# Binder design against an iron-binding zinc finger CDGSH type domain-containing protein

Target sequence: MKIEAKDGQKKEASIHSSRRGGTKETLLPYLPWLGTAAALGFAIFAYRSYSKSKGRVNLQVDMSNPKIVNSVDIEDIGNKAVFCRCWKSKKFPYCDGSHNKHNEECGDNVGPLIIKRKDA

Starting binder: PPYYDEQVIILRLKDGRLIVIDIIADPEYLSRSEITVYLLDKNGNVLEEEEVDDKVEVDPDEVIKAAN

A model of the two together, with the target as the first chain:
């Protein structure tokens, strides 16, 4: 009976098939790279989003231009005109009340620019 | 470096003078933006300049009077 000789080679095969969880070794080569790549990608995205938001208030009005100019004839404003200073009005350059939401969200206290002609 | 968004409102007066309101946004708090009001003559010369504070109300007739 040649069980001992076959057990030697079978022991090698058994170790290969039974006692080793291949999932551990399969994951180990990729785990540092997958985690690093994901972390790096997220960090780059977060940094770009944070830097862009922190560095600029105007996110919606002619953003290629650092200086936004609007001209109005004095005759056309009538008695009162209310201009946006929060950069978030849907009616820019005129105020739509968005400064209230801005103030609540950002802990700010900005109001509109009010151009009011004399009442007398 | 901070990005200073600038807004300029130009009021054209009937006599050809301009009232220019220059608003430079403080990127941290918009309530701290710098606002300057200019009166310019027809040739673009500055006749009057006044820096104003937050929650600005501008009366164009008072700006014109201040130039006298």

Every structure and outcome here is a computed view of the interface, not a laboratory measurement.

## The first strand and surrounding loops

Problem: Binder tyrosine 3 lies against target Arg56 and hydrogen-bonds to Gly55, while binder tyrosine 29 meets target Asp108. Which is predicted to bind more strongly, the starting sequence or a candidate with tyrosine 3 to phenylalanine and tyrosine 29 to glutamine?

Solution: Neither; they look equivalent in prediction. The new residues only graze target Gly55 and Asp108, suggesting that neither tyrosine is essential.

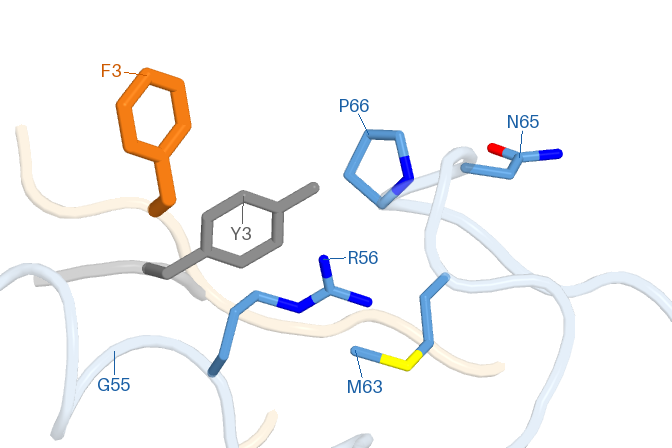
Tyrosine 3 (gray) to phenylalanine (orange), with target Gly55, Arg56 and Pro66 in blue. Each close-up shows one of several predicted models, with close polar atoms joined by dashes; the text counts only contacts that most of the models share.

Problem: Binder lysine 55 has no lasting target contact. Could you tell me whether lysine 55 to methionine improves modelled affinity?

Solution: No, predicted affinity is steady. Methionine brushes target Arg85, probably too lightly to matter.

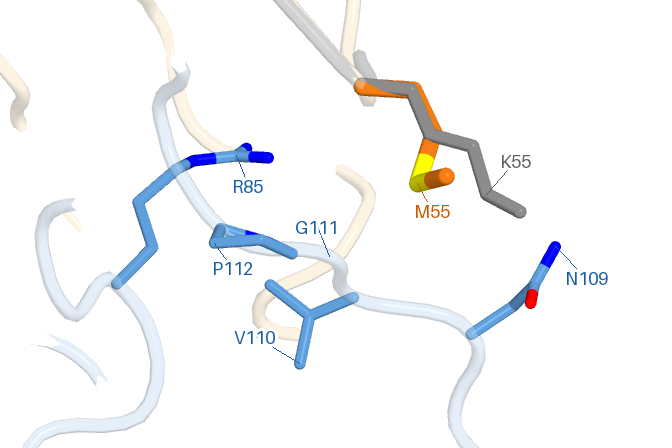
Lysine 55 to methionine, with target Arg85, Val110 and Pro112.

Problem: Binder glutamate 6 rests on target Lys67 and pairs with the backbone of Pro66 and Ile68; binder glutamate 50 makes no stable contact. What is the computed binding outcome of glutamate 6 to tryptophan with glutamate 50 to arginine?

Solution: A predicted improvement, making this candidate the parent sequence for further replacements. Tryptophan keeps the Lys67 and Ile68 contacts, arginine stays off the target, and binder Glu62 gains a salt bridge to target Lys118, though binder Asp5 loses one to target Arg56. The broad ring may suit lysine's hydrocarbon stem, but neither replacement can be credited alone.

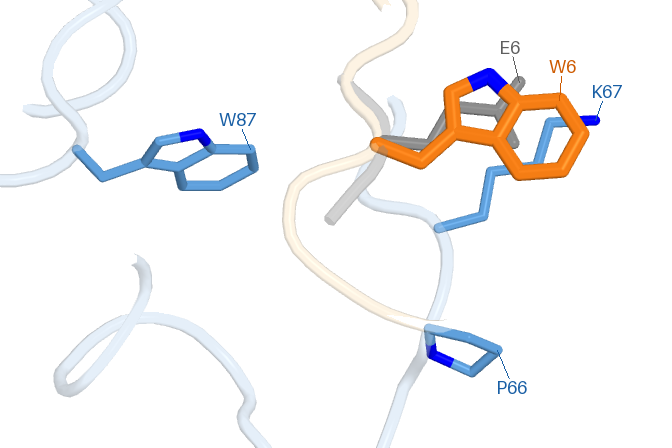
Glutamate 6 to tryptophan, with target Pro66, Lys67 and Trp87.

Problem: Binder valine 56, in a loop, touches target Arg85 and Leu113 and pairs with the Ile114 backbone. How does valine 56 to tyrosine rank against the parent sequence?

Solution: Their modelled binding is comparable. Tyrosine retains Arg85 and the backbone bond but leaves Leu113, so extra bulk seems to add nothing.

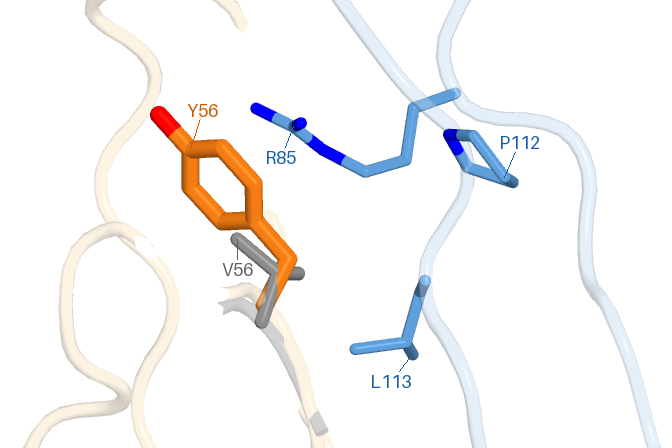
Valine 56 to tyrosine, with target Arg85, Pro112 and Leu113.

Problem: Isoleucine 10, in the binder's first strand, lies against target Val69 and Ser71. Does isoleucine 10 to valine raise predicted affinity?

Solution: No, computed affinity holds level. The Val69 contact goes, but backbone bonds to target Asn70 and Val72 persist and probably matter more.

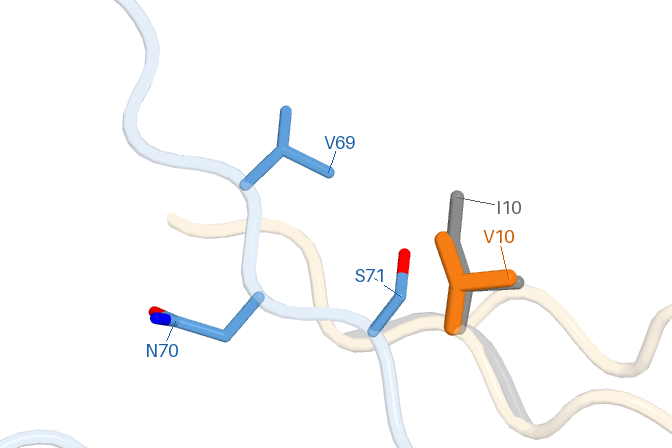
Isoleucine 10 to valine, with target Val69, Asn70 and Ser71.

## Around target Arg85 and Trp87

Problem: Isoleucine 35, in the binder's third strand, leans on target Arg85, and glutamate 62, in its helix, forms a salt bridge with target Lys118. What follows from isoleucine 35 to tyrosine with glutamate 62 to asparagine?

Solution: A reduction in predicted binding. Neither new residue stays in touch with the target, and either loss could be responsible.

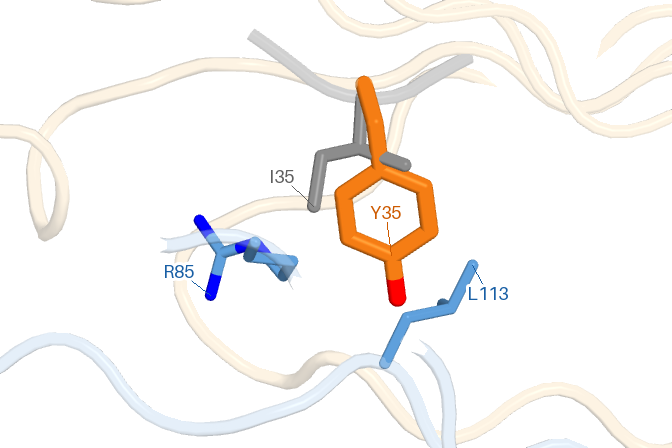
Isoleucine 35 to tyrosine, with target Arg85 and Leu113.

Problem: Binder glutamine 7 hydrogen-bonds to the target's Cys84 backbone beside Trp87 and Phe92. Binder leucine 30 nestles among target Val57, Cys86, His102 and Val110. Which is expected to bind more strongly, the parent sequence or glutamine 7 to glycine with leucine 30 to isoleucine?

Solution: The parent sequence is predicted to be stronger. Isoleucine keeps leucine's partners, whereas glycine loses the Cys84 bond and only skims target Ile68 and Trp87. That implicates position 7 without isolating it.

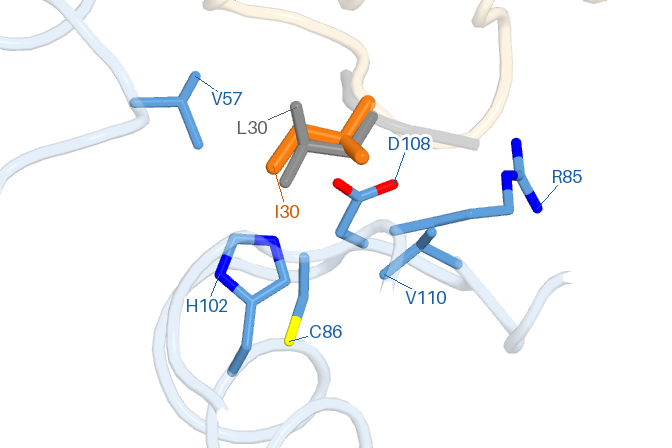
Leucine 30 to isoleucine, with target Val57, Cys86, His102 and Val110.

Problem: At that same first-strand position facing target Cys84, does glutamine 7 to tyrosine improve computed affinity?

Solution: No, expected affinity drops. Tyrosine keeps target Trp87 and Phe92 and adds Ile68 and a hydrogen bond to Asn70, but forfeits the Cys84 bond. Extra packing apparently cannot replace a well-placed amide, although binder Glu62 also loses its salt bridge.

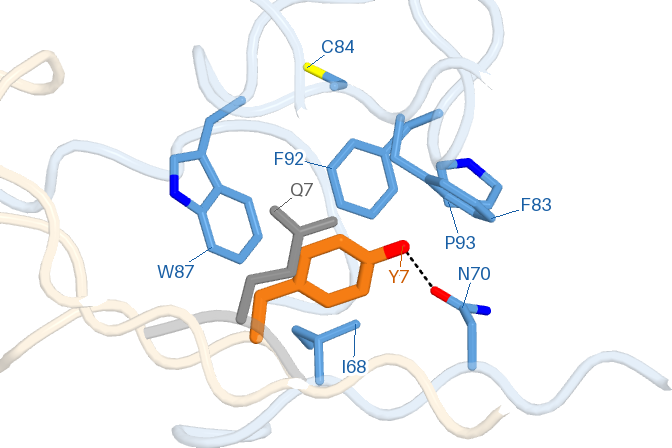
Glutamine 7 to tyrosine, with target Asn70, Cys84, Trp87 and Phe92.

## The binder's amino terminus and loops

Problem: Binder proline 1 has no persistent target partner. What does proline 1 to glycine do to modelled binding?

Solution: It improves predicted binding and joins the parent sequence. Glycine also has no partner, though binder Asp5 regains its salt bridge to target Arg56. That bridge returns in unimproved candidates too, so the contacts leave the gain unexplained.

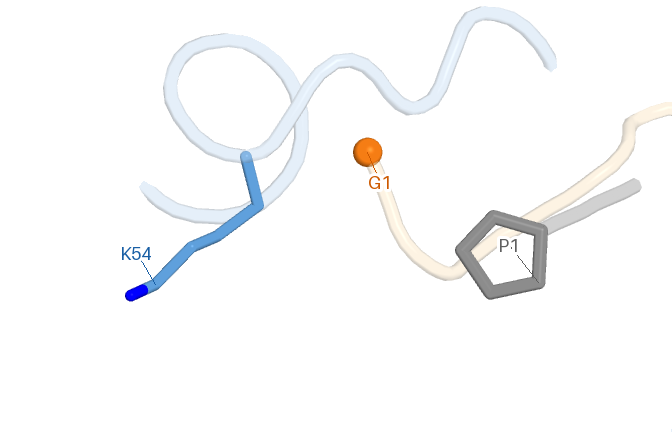
Proline 1 to glycine near target Lys54, with the old binder overlaid on the new pose.

Problem: Binder leucine 30 contacts target Val57, Cys86, His102 and Val110, and its backbone bonds to Asp108. How does leucine 30 to histidine compare with the parent sequence?

Solution: They are predicted to bind about equally. Histidine settles against target Gly55, Arg56 and Val57, while binder Ser33 gains a hydrogen bond to target Arg85. The loop may compensate by rearranging.

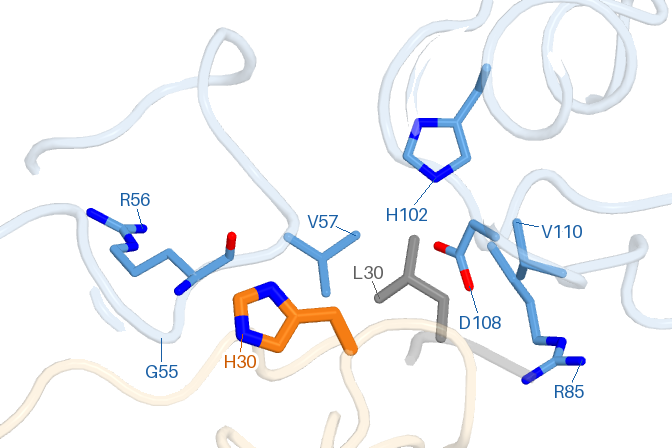
Leucine 30 to histidine, with target Gly55, Arg56, Val57 and His102.

Problem: Binder valine 56 still touches target Arg85 and Leu113. Would valine 56 to glycine increase predicted affinity?

Solution: Yes, modelled affinity improves, and this candidate becomes the parent sequence. The backbone bond to target Ile114 survives, the binder's Asp54 backbone bonds to target Arg85, and binder Ile23 shifts from Arg85 to Leu113. Glycine's flexibility may let the loop settle in a way that valine and tyrosine do not.

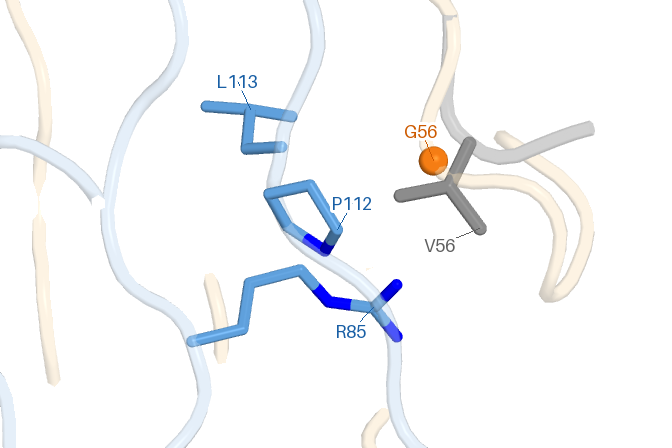
Valine 56 to glycine, with target Arg85, Pro112 and Leu113.

Problem: Binder aspartate 5 forms a salt bridge with target Arg56 and bonds to the backbone of Val57 and Asn58. What is the effect of aspartate 5 to glutamine?

Solution: No meaningful shift in predicted binding. Glutamine hydrogen-bonds to target Asn58 and the backbone of Asn65 and Pro66, plausibly offsetting the lost charge pair.

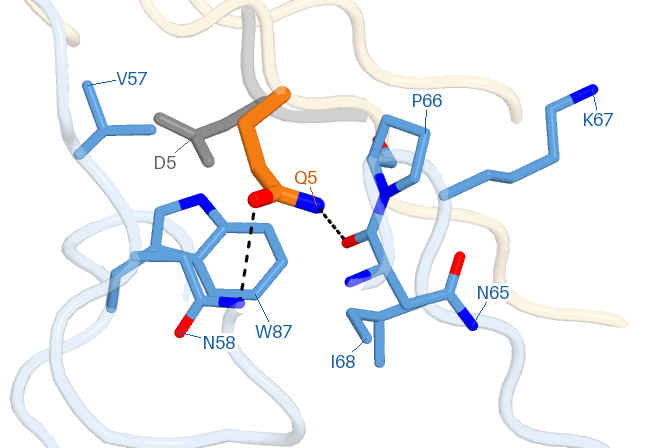
Aspartate 5 to glutamine, with target Asn58, Asn65, Pro66 and Trp87.

## The target-facing side of the binder's strands

Problem: Binder isoleucine 35 rests on target Arg85. Which is predicted to be stronger, the parent sequence or isoleucine 35 to tryptophan?

Solution: The prediction favors the parent sequence. Tryptophan reaches target Arg85 and Leu113, but binder Asp54 and Ile23 lose their respective contacts with those residues. Together with the tyrosine candidate, this suggests that large rings fit poorly here.

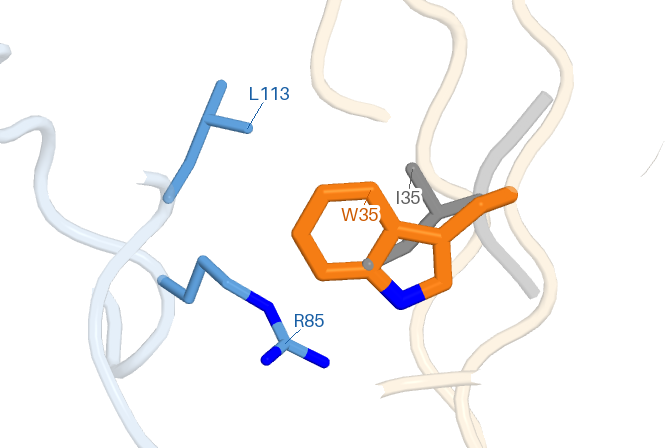
Isoleucine 35 to tryptophan, with target Arg85 and Leu113.

Problem: Binder leucine 11 meets target Ile115, and proline 27, in a binder loop, meets target Gly55. Does leucine 11 to lysine with proline 27 to alanine improve expected affinity?

Solution: No, predicted affinity falls sharply. Alanine keeps Gly55, lysine moves to target Ile77, and binder Arg12 loses its packing against target Ser71 and Asp73. A charge among hydrophobic side chains is the likely cause, though the paired replacements leave this uncertain.

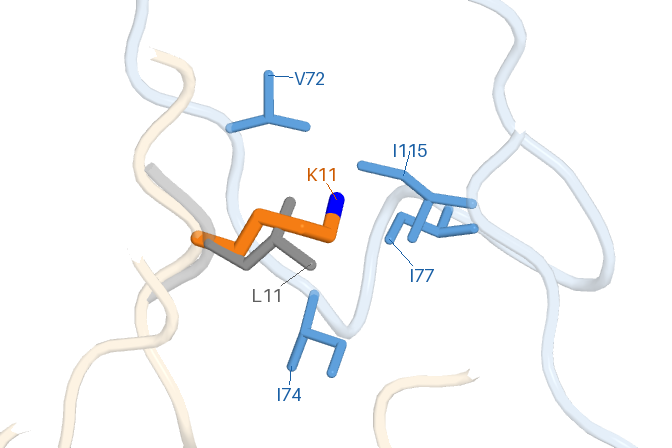
Leucine 11 to lysine, with target Val72, Ile74, Ile77 and Ile115.

Problem: What is the outcome of leucine 11 to alanine, which shortens the binder side chain touching target Ile115?

Solution: Little change in computed binding. Alanine makes only glancing contact with target Val72 and Ile74, and binder Ile35 picks up target Leu113. Nonpolar character may matter more than size here.

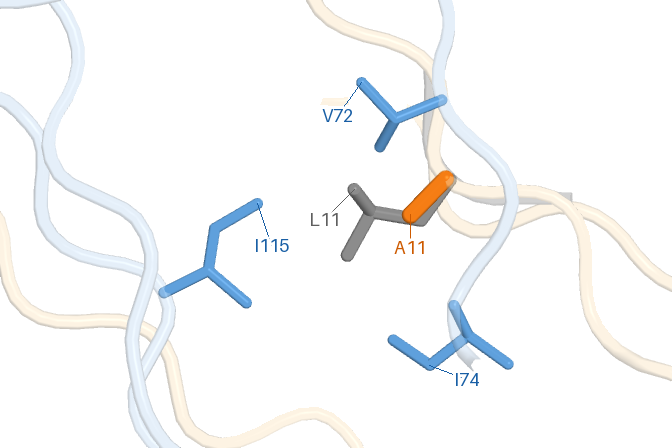
Leucine 11 to alanine, with target Val72, Ile74 and Ile115.

Problem: Binder glutamine 7 hydrogen-bonds to target Cys84, and serine 31, in a binder loop, to target Asp108. How does glutamine 7 to tyrosine with serine 31 to leucine rank against the parent sequence?

Solution: The parent sequence is expected to bind more strongly. Tyrosine bonds to the target's Pro93 backbone instead of Cys84, and leucine keeps the backbone bond to Asp108 but lacks serine's hydroxyl. Tyrosine alone is already unfavorable, so leucine's share is unclear.

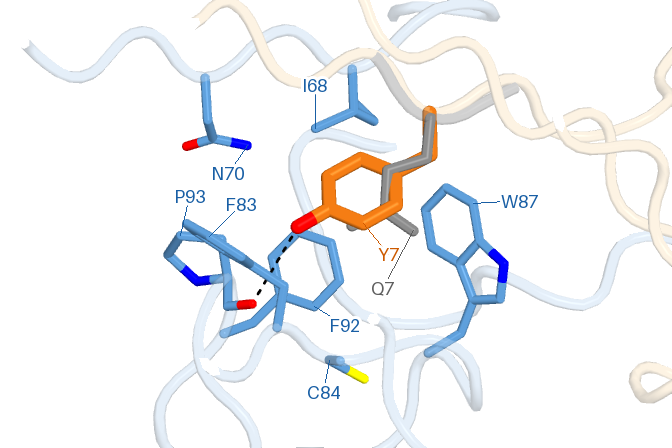
Glutamine 7 to tyrosine, with target Cys84, Trp87, Phe92 and Pro93.

## The whole interface

The best design carries proline 1 to glycine, glutamate 6 to tryptophan, glutamate 50 to arginine and valine 56 to glycine, and is predicted to bind far better than the start.

Its sequence: GPYYDWQVIILRLKDGRLIVIDIIADPEYLSRSEITVYLLDKNGNVLEEREVDDKGEVDPDEVIKAAN

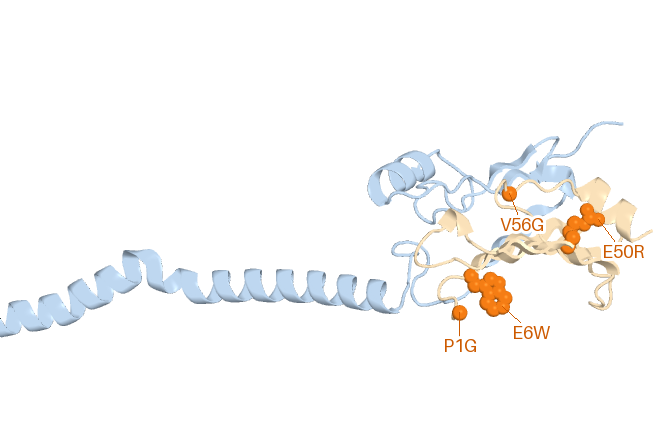
The final complex, with the target pale blue, the binder pale orange and side chains that differ from the start as orange spheres.

The predictions favor a binder strand, residues 6 to 12, that pairs with the target backbone from Pro66 to Ile74, backed by binder residues 56 and 58 pairing with target Ile114 and Lys116. Nonpolar side chains at binder positions 9, 11, 21 and 23 cover target Phe83, Leu113 and Ile115.

In the binder, they also favor glutamine at 7 to reach the target's Cys84 backbone, isoleucine at 35 beside target Arg85, glycine at 1 and 56, and tryptophan at 6 together with arginine at 50. Positions 3, 5, 10, 29, 30 and 55 tolerate some change. The predictions argue against tyrosine at 7, large aromatic rings at 35 and, less certainly, glycine at 7 or a charged side chain at 11.